The surface that this nanobody covers is made mostly of beta strands and the loops between them. It belongs to the transcriptional antiterminator Rof from Burkholderiales, and it offers a mix of aromatic rings, charged groups and exposed backbone.

Target sequence: MTSKAAQYSPIGCEFHDRLEDLATVRRPAQIHYRDADGMPQQRTATISDVYSRGGAEYLTLRTGETLRLDQLVEVDGAKLADYQETRSRSDA

Starting nanobody: QVQLQESGGGLVQAGGSLRLSCAASGNFDSIFVMGWYRQAPGKERELVASITDNGITNYADSVKGRFTISRDNAKNTVYLQMNSLKPEDTAVYYCAATDKPIEIGKGPDPSNMDYWGQGTQVTVSS

Folding the sequences together gives this model.
């Protein structure tokens, strides 16, 4: 966190659980995200881990490439916005 | 401001083993990725192995099954266990690190590593 990192906004629990499932089964997923410049990007990739570090949450691909979870837009057709706190919280 | 110190290189017969170590020191918050790169005479520097702070490893195809990278995050130290060494493994081995996550699409290529050691020679005789 030595560069201009925005404050991390936690994602909804159900979306987080979806990411954990993908990391467990290790199958390719269609990932839509915003890069460090805020530009929309898309990649088919295998998630190897989802973890917490320094008050933020990350996913890591099999290549070691890493994305902060609040950069996500959509994974395999599930949109992050549909799982975020739009007006109510989803409890487990 | 980050300094990397390699150790453990040397001369070894083919089929032998070496273990390289690299410790990071200096002024940094944390190291996201550490790795080993090598350069043989007349060739470009290439990835040998890399490891993220959460333990995700990446290996060059030519070393898979023979080399193992590991990391001690508390000491900011990375190790490379090199087994079944071949003459083609002869090179200068460089430790490298970055304190930034490697963005999707960029990989652990040498150009994405911010800090480099001075290198240690590994020579494998036939």
């Amino acid at each position: 966190m030595t560069s201009k990192a925005a404050q991390y906004s936690p994602i909804g629990c159900e979306f987080h659980d979806r990411l954990e499932d993908l990391a467990t089964v290790r199958r390719p997923a269609q990932i839509h995200y915003r890069d460090a410049d805020g530009m929309p990007q898309q990649r088919t990739a295998t998630i190897s881990d989802v973890y917490s570090r320094g008050g933020a949450e990350y996913l890591t691909l099999r290549t070691g490439e890493t994305l902060r979870l609040d950069q996500l837009v959509e994974v395999d057709g599930a949109k992050l916005a549909d799982y975020q706190e739009t007006r109510s919280r989803s409890d487990a | 401001q980050v300094q990397l110190q390699e150790s453990g290189g040397g001369l070894v017969q083919a089929g032998g083993s070496l273990r390289l170590s690299c410790a990071a020191s200096g002024n940094f918050d944390s190291i996201f990725v550490m790795g080993w790169y090598r350069q043989a005479p007349g060739k470009e520097r290439e990835l040998v192995a890399s490891i993220t702070d959460n333990g995700i490893t990446n290996y060059a195809d030519s070393v898979k099954g023979r080399f193992t990278i590991s990391r001690d995050n508390a000491k900011n130290t990375v190790y490379l266990q090199m087994n079944s060494l071949k003459p083609e493994d002869t090179a200068v081995y460089y430790c490298a690190a970055t304190d930034k996550p490697i963005e999707i699409g960029k990989g652990p290529d040498p150009s994405n590593m911010d800090y480099w050691g001075q290198g240690t020679q590994v020579t494998v005789s036939s």

Residues are numbered sequentially along each chain, not by an antibody scheme. At the start, the binder's CDR1 loop meets target R53 and Y58, CDR2 lies around target Y51, T60 and G64, and CDR3 runs along target E65 to L67 and reaches Y33. Every structure here, and every verdict on whether a mutation helps, harms or preserves binding, is computed rather than measured.

What happens on changing G to L at position 105, in CDR3?

Prediction: Predicted binding is far weaker. The glycine's backbone hydrogen bonds to target E65, while the leucine variant cannot be placed reliably on the target, so its contacts are unknown. The loop may need glycine's small size or flexibility, and G105 stays.

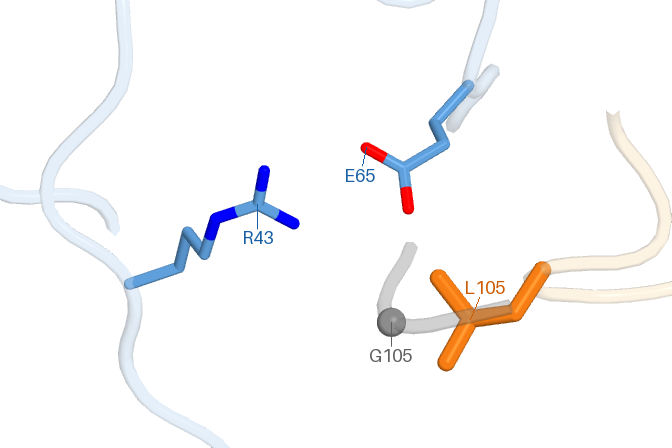
G to L at position 105 is overlaid on the earlier design's pose near target R43 and E65, with the old side chain gray, the new one orange and target residues blue. Throughout, dashed lines are the polar contacts of just the one model drawn; some don't hold up in repeat predictions, and the text doesn't count them.

How does the design respond to I to F at position 31, in CDR1?

Prediction: It is predicted to bind better, and F31 is carried forward. Both side chains only graze target R53. Nearby, binder S30 gains a backbone hydrogen bond to that arginine and binder D53 stops packing against it, so the benefit may come indirectly, through how the loop sits.

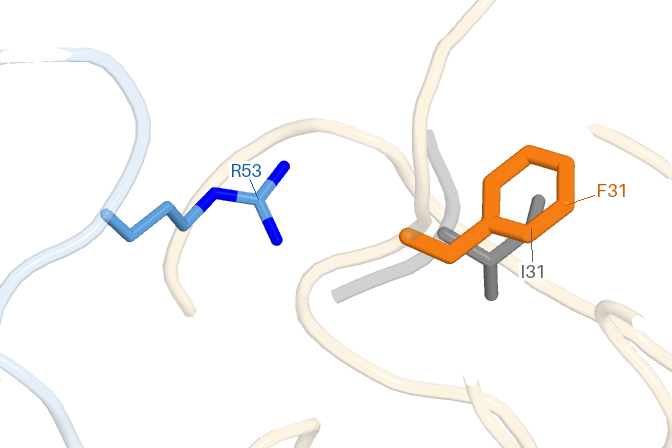
I to F at position 31, with target R53.

What comes of I to P at position 104, in CDR3?

Prediction: Predicted binding is stronger, and P104 joins the best design so far. Isoleucine rests against target Y33, R43, L61 and L67; proline keeps most of this patch, trading R43 for E65. Next door, binder E103 now packs against target D35 and A36 and hydrogen bonds to the A36 backbone. Proline's ring restricts the backbone, which may hold the loop in a shape that suits both residues.

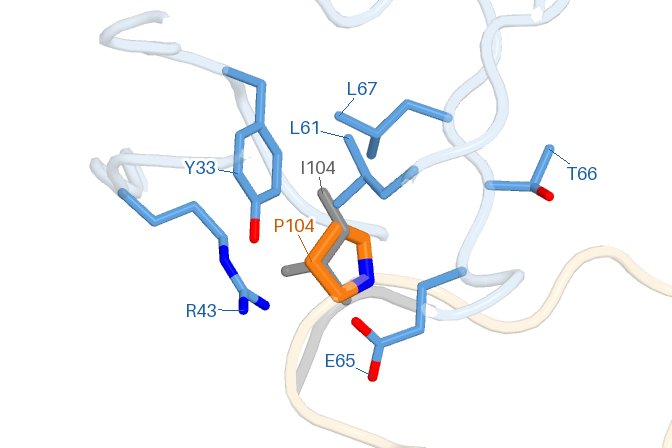
I to P at position 104, with target Y33, R43, L61, E65, T66 and L67.

What about P to L at position 104?

Prediction: This variant is predicted to bind worse, so proline remains. Leucine keeps proline's partners and adds target T66 and a backbone hydrogen bond to Y33, and some contacts form elsewhere. However, binder E103 loses its packing with target D35 and its bond to A36, and binder I56 leaves target G64. Since proline outdoes both isoleucine and leucine, loop shape probably matters more here than hydrophobic bulk.

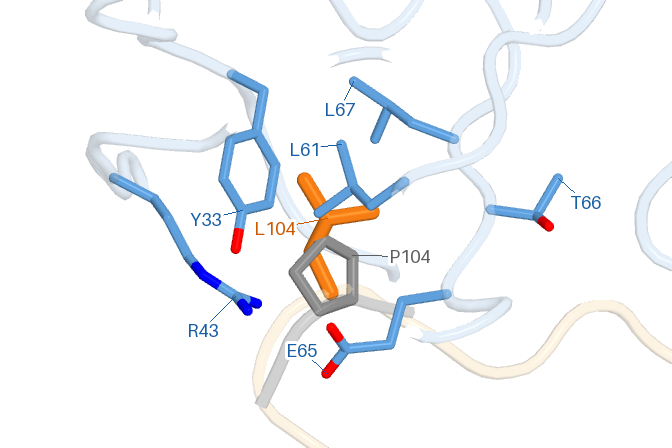
P to L at position 104, with target Y33, R43, L61, E65, T66 and L67.

In CDR2, what is the effect of I to T at position 56?

Prediction: Binding is predicted to weaken, and I56 is kept. Isoleucine lies across target S48, T60 and G64. The smaller, more polar threonine no longer reaches S48, and binder N54 loses its hydrogen bond to target T60. A larger nonpolar side chain may both cover this patch and steady its neighbour.

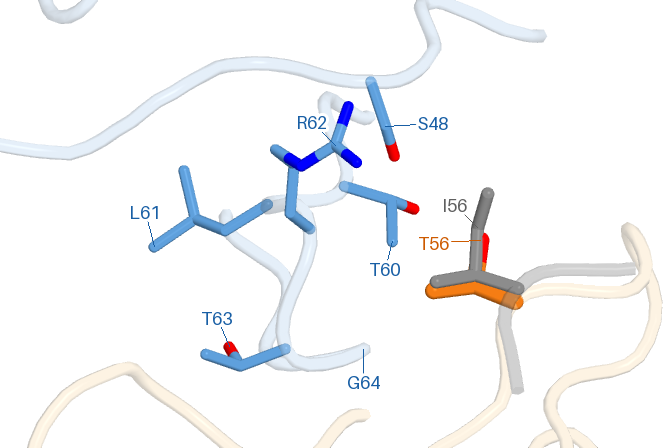
I to T at position 56, with target S48 and T60 through G64.

Back in CDR1, how does F to L at position 31 fare?

Prediction: Leucine is predicted to bind worse than phenylalanine, which stays. Each makes only glancing contact with target R53, so the contacts do not explain the difference.

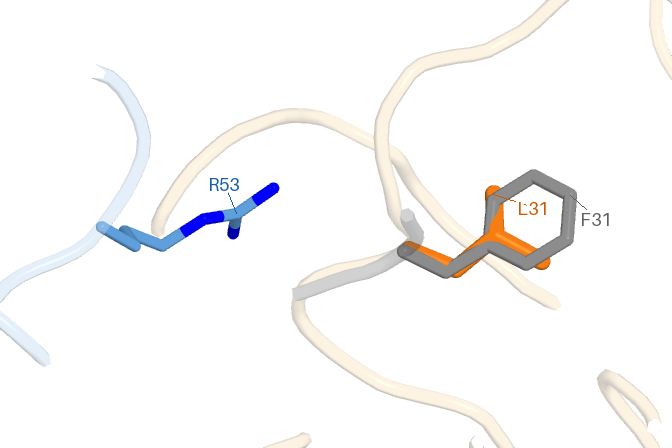
F to L at position 31, with target R53.

And what of F to M at position 31?

Prediction: Predicted binding is about the same, and F31 remains. Methionine also just brushes target R53. An aromatic ring therefore seems unnecessary; perhaps the longer reach of phenylalanine and methionine suits this loop better than the compact, branched shapes of isoleucine and leucine.

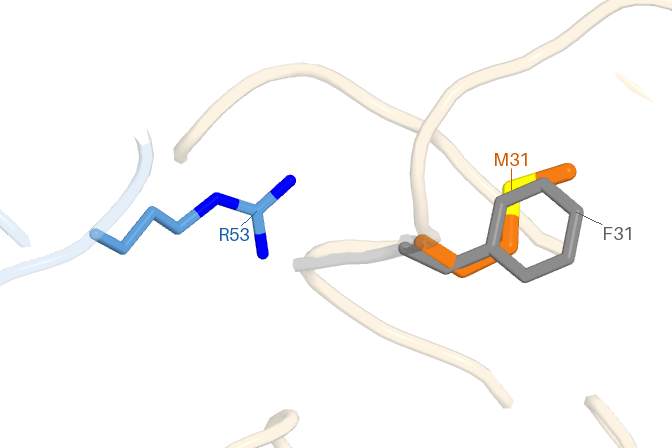
F to M at position 31, with target R53.

One residue along, what follows from F to L at position 32?

Prediction: Predicted binding is much weaker, so F32 is retained. Phenylalanine packs against target R53 and Y58, whereas leucine keeps only R53. A broad, flat ring pairs well with both arginine and tyrosine, and leucine, though also hydrophobic, appears unable to span them.

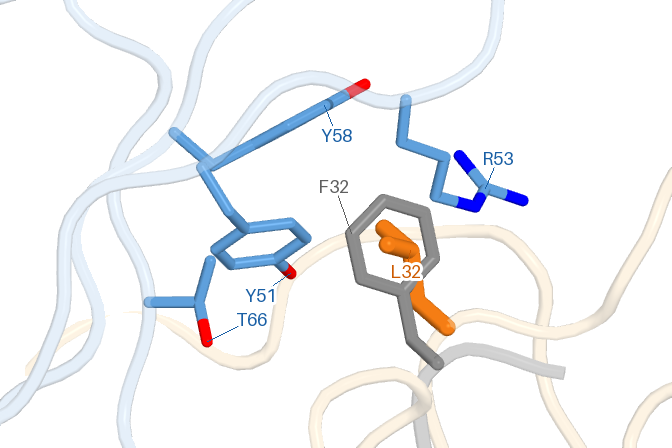
F to L at position 32, with target Y51, R53, Y58 and T66.

What does N to P at position 54 do in CDR2?

Prediction: The design is predicted to bind worse, and N54 stays. Asparagine hydrogen bonds to target D49 and T60 while leaning on Y51. Proline keeps the Y51 contact but has no polar side chain to offer, and binder D53 also loses its hydrogen bond and packing with Y51. Both the missing bonds and a constrained backbone could contribute.

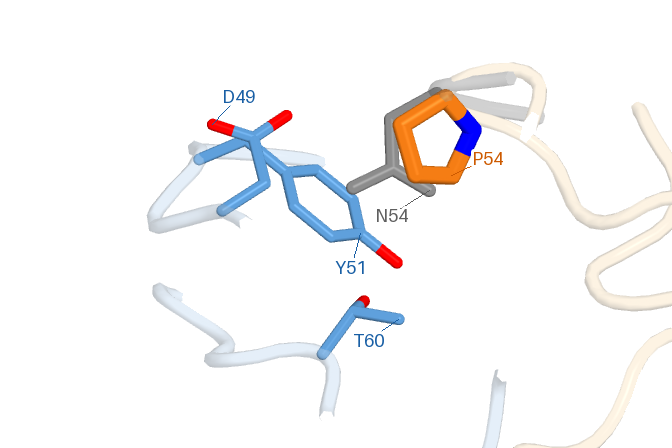
N to P at position 54, with target D49, Y51 and T60.

How does a trial of D to E at position 29, in CDR1, turn out?

Prediction: There is little change in predicted binding, and D29 is kept. Neither acidic side chain makes lasting contact with the target, which fits the result. Binder D53 regains packing against target R53, without evident benefit.

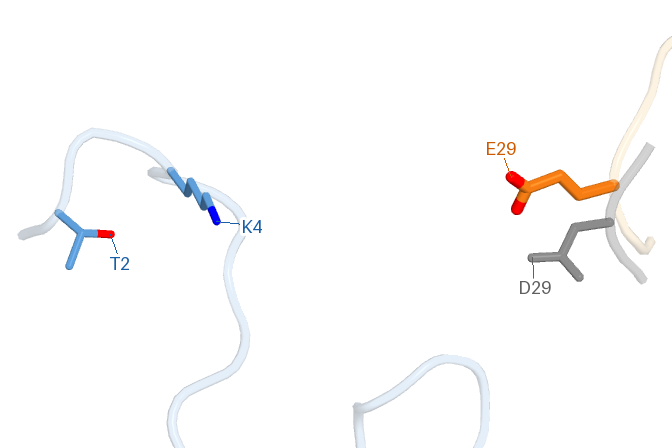
D to E at position 29, with target T2 and K4.

What happens in CDR3 with G to K at position 107?

Prediction: The variant is predicted to bind far worse, so glycine stays. Its backbone hydrogen bonds to target E65, while lysine has no stable partner on the target. A positive charge near a glutamate might look attractive, but no salt bridge appears. The backbone probably needs a conformation or a close approach that glycine allows.

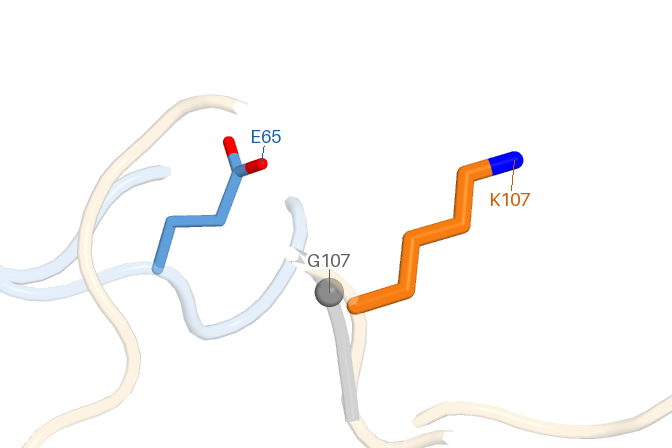
G to K at position 107, with target E65.

Returning to CDR2, what is the result of I to Q at position 56?

Prediction: Predicted binding is far weaker, and I56 again remains. Glutamine still packs against target T60 and G64, and it replaces packing on S48 with hydrogen bonds to S48 and the R62 backbone. Polar groups must give up water to enter an interface, and the new bonds may not repay that cost. Together with the threonine result, this suggests a preference for a nonpolar side chain.

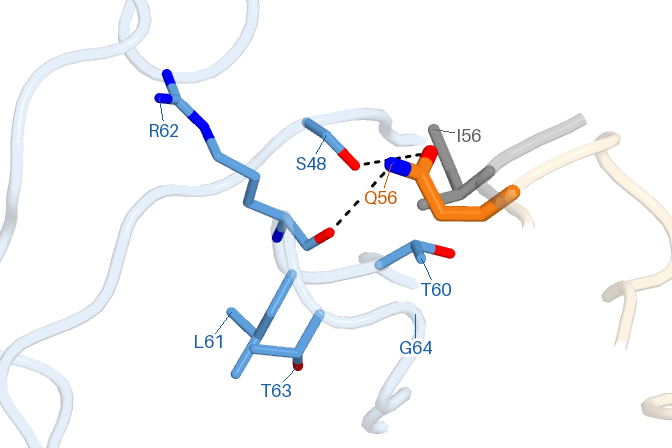
I to Q at position 56, with target S48 and T60 through G64.

In the same loop, how does T to S at position 52 compare?

Prediction: With serine the design is predicted to bind worse, so the mutation is dropped. Threonine sits against target G64, but serine, lacking its methyl group, makes no persistent contact. The bond from binder N54 to target T60 and the packing of binder P104 against target E65 also go. The methyl may fill space beside a glycine, which has no side chain of its own.

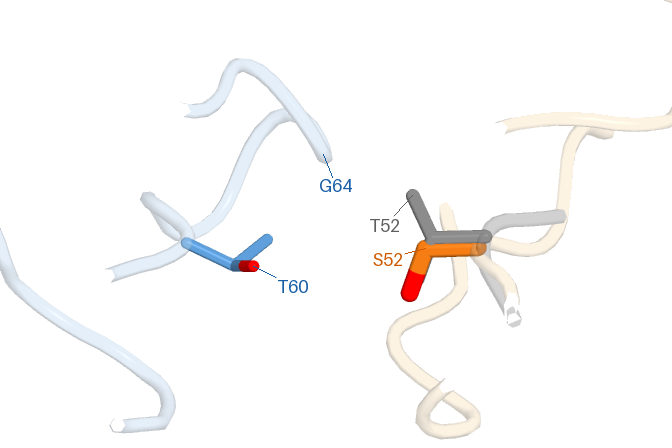
T to S at position 52, with target T60 and G64.

What is the effect of D to A at position 99, in CDR3?

Prediction: Predicted binding is essentially unchanged, and D99 stays. Aspartate and alanine both have only marginal contact with target R53, so the negative charge seems to contribute little despite the nearby arginine.

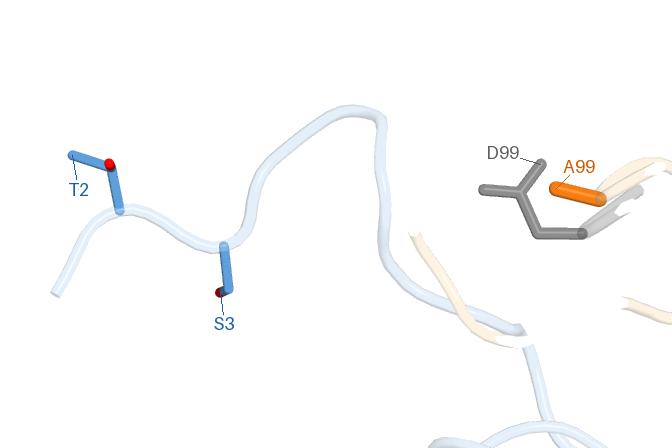
D to A at position 99, with target T2 and S3.

Further along CDR3, what comes of I to Q at position 102?

Prediction: The variant is predicted to bind about equally well, and I102 is kept. With either residue, the binder's backbone hydrogen bonds to the backbone of target T66. That bond uses no side-chain atoms, which probably explains why such different residues are tolerated.

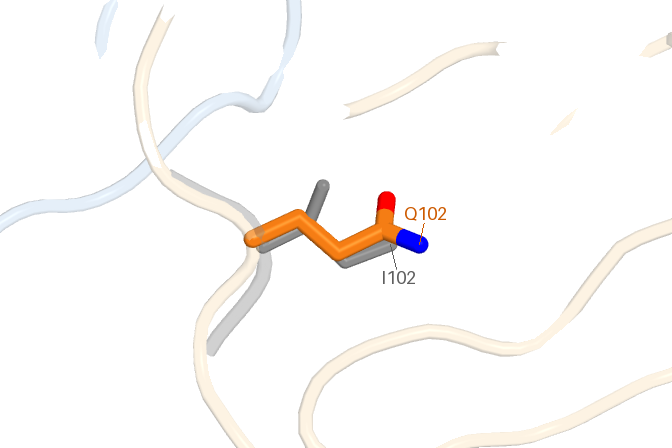
I to Q at position 102, with no target residue near enough to be drawn.

How does T to V at position 52, in CDR2, turn out?

Prediction: Predicted binding is stronger, and V52 enters the best design so far. Valine has nearly threonine's shape, with a methyl in place of the hydroxyl, and it too packs against target G64. Binder N58 gains contact with target T63, while binder I56 gives up G64. The order of serine, then threonine, then valine suggests that this spot rewards a branched, nonpolar side chain.

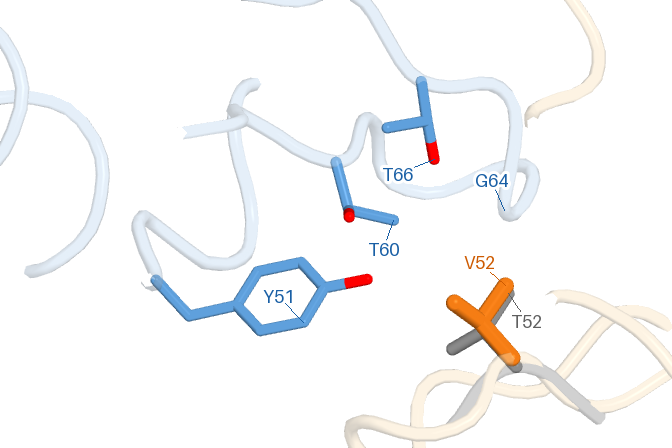
T to V at position 52, with target Y51, T60, G64 and T66.

What does E to V at position 103 do in CDR3?

Prediction: The design is predicted to bind worse, so E103 stays. Glutamate packs against target D35 and A36 and hydrogen bonds to Q71 and the A36 backbone. Valine loses these contacts and merely skims target E65 and T66. It does remove a negative charge close to the negative D35, but glutamate's reach and bonds apparently outweigh that repulsion.

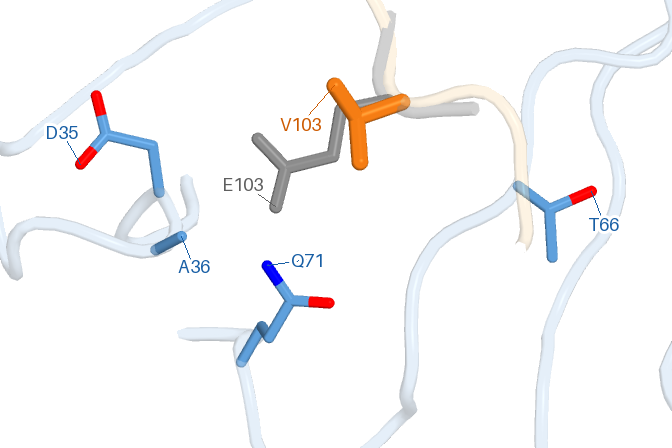
E to V at position 103, with target D35, A36, T66 and Q71.

The best design overall carries I to F at position 31, T to V at position 52 and I to P at position 104. It is predicted to bind far better than the starting nanobody, and its interface is modelled with confidence.

Final nanobody: QVQLQESGGGLVQAGGSLRLSCAASGNFDSFFVMGWYRQAPGKERELVASIVDNGITNYADSVKGRFTISRDNAKNTVYLQMNSLKPEDTAVYYCAATDKPIEPGKGPDPSNMDYWGQGTQVTVSS

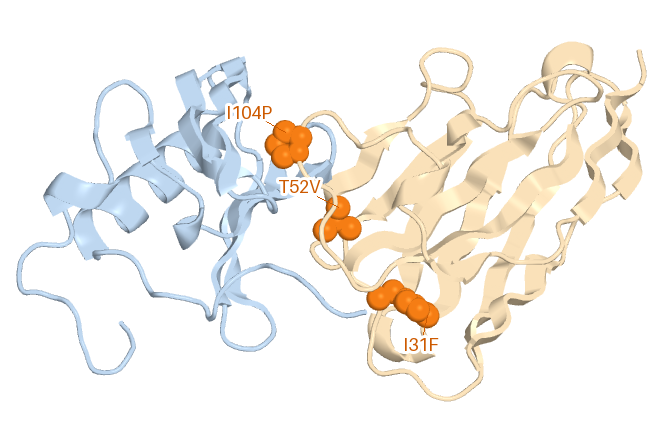
The whole final complex, with the target pale blue, the binder pale orange and the side chains that differ from the start as orange spheres.

Against this target, the predictions favor a CDR3 that binds largely through its backbone and shape. Binder residues 105 to 107 offer backbone hydrogen bonds to target E65, with glycine preferred at both ends, and position 102 pairs with the backbone of target T66. Proline at 104 suits the patch around target Y33, L61 and L67, and a long, polar glutamate at 103 reaches target A36 and Q71.

In CDR2, they favor nonpolar side chains flanking a polar centre: valine at 52 against target G64, and isoleucine at 56 over target S48, D49 and T60. Between them, binder D53 bonds to target Y51 and forms a salt bridge with target R53, while binder N54 bonds to target D49 and T60. In CDR1, they favor an aromatic ring at 32 against target R53 and Y58, and phenylalanine or methionine at 31.

Binder positions 29, 99 and 102 tolerate the mutations tried. The predictions argue against large side chains at 105 or 107, polar ones at 56, serine at 52, proline at 54, valine at 103, and leucine at 31, 32 or 104.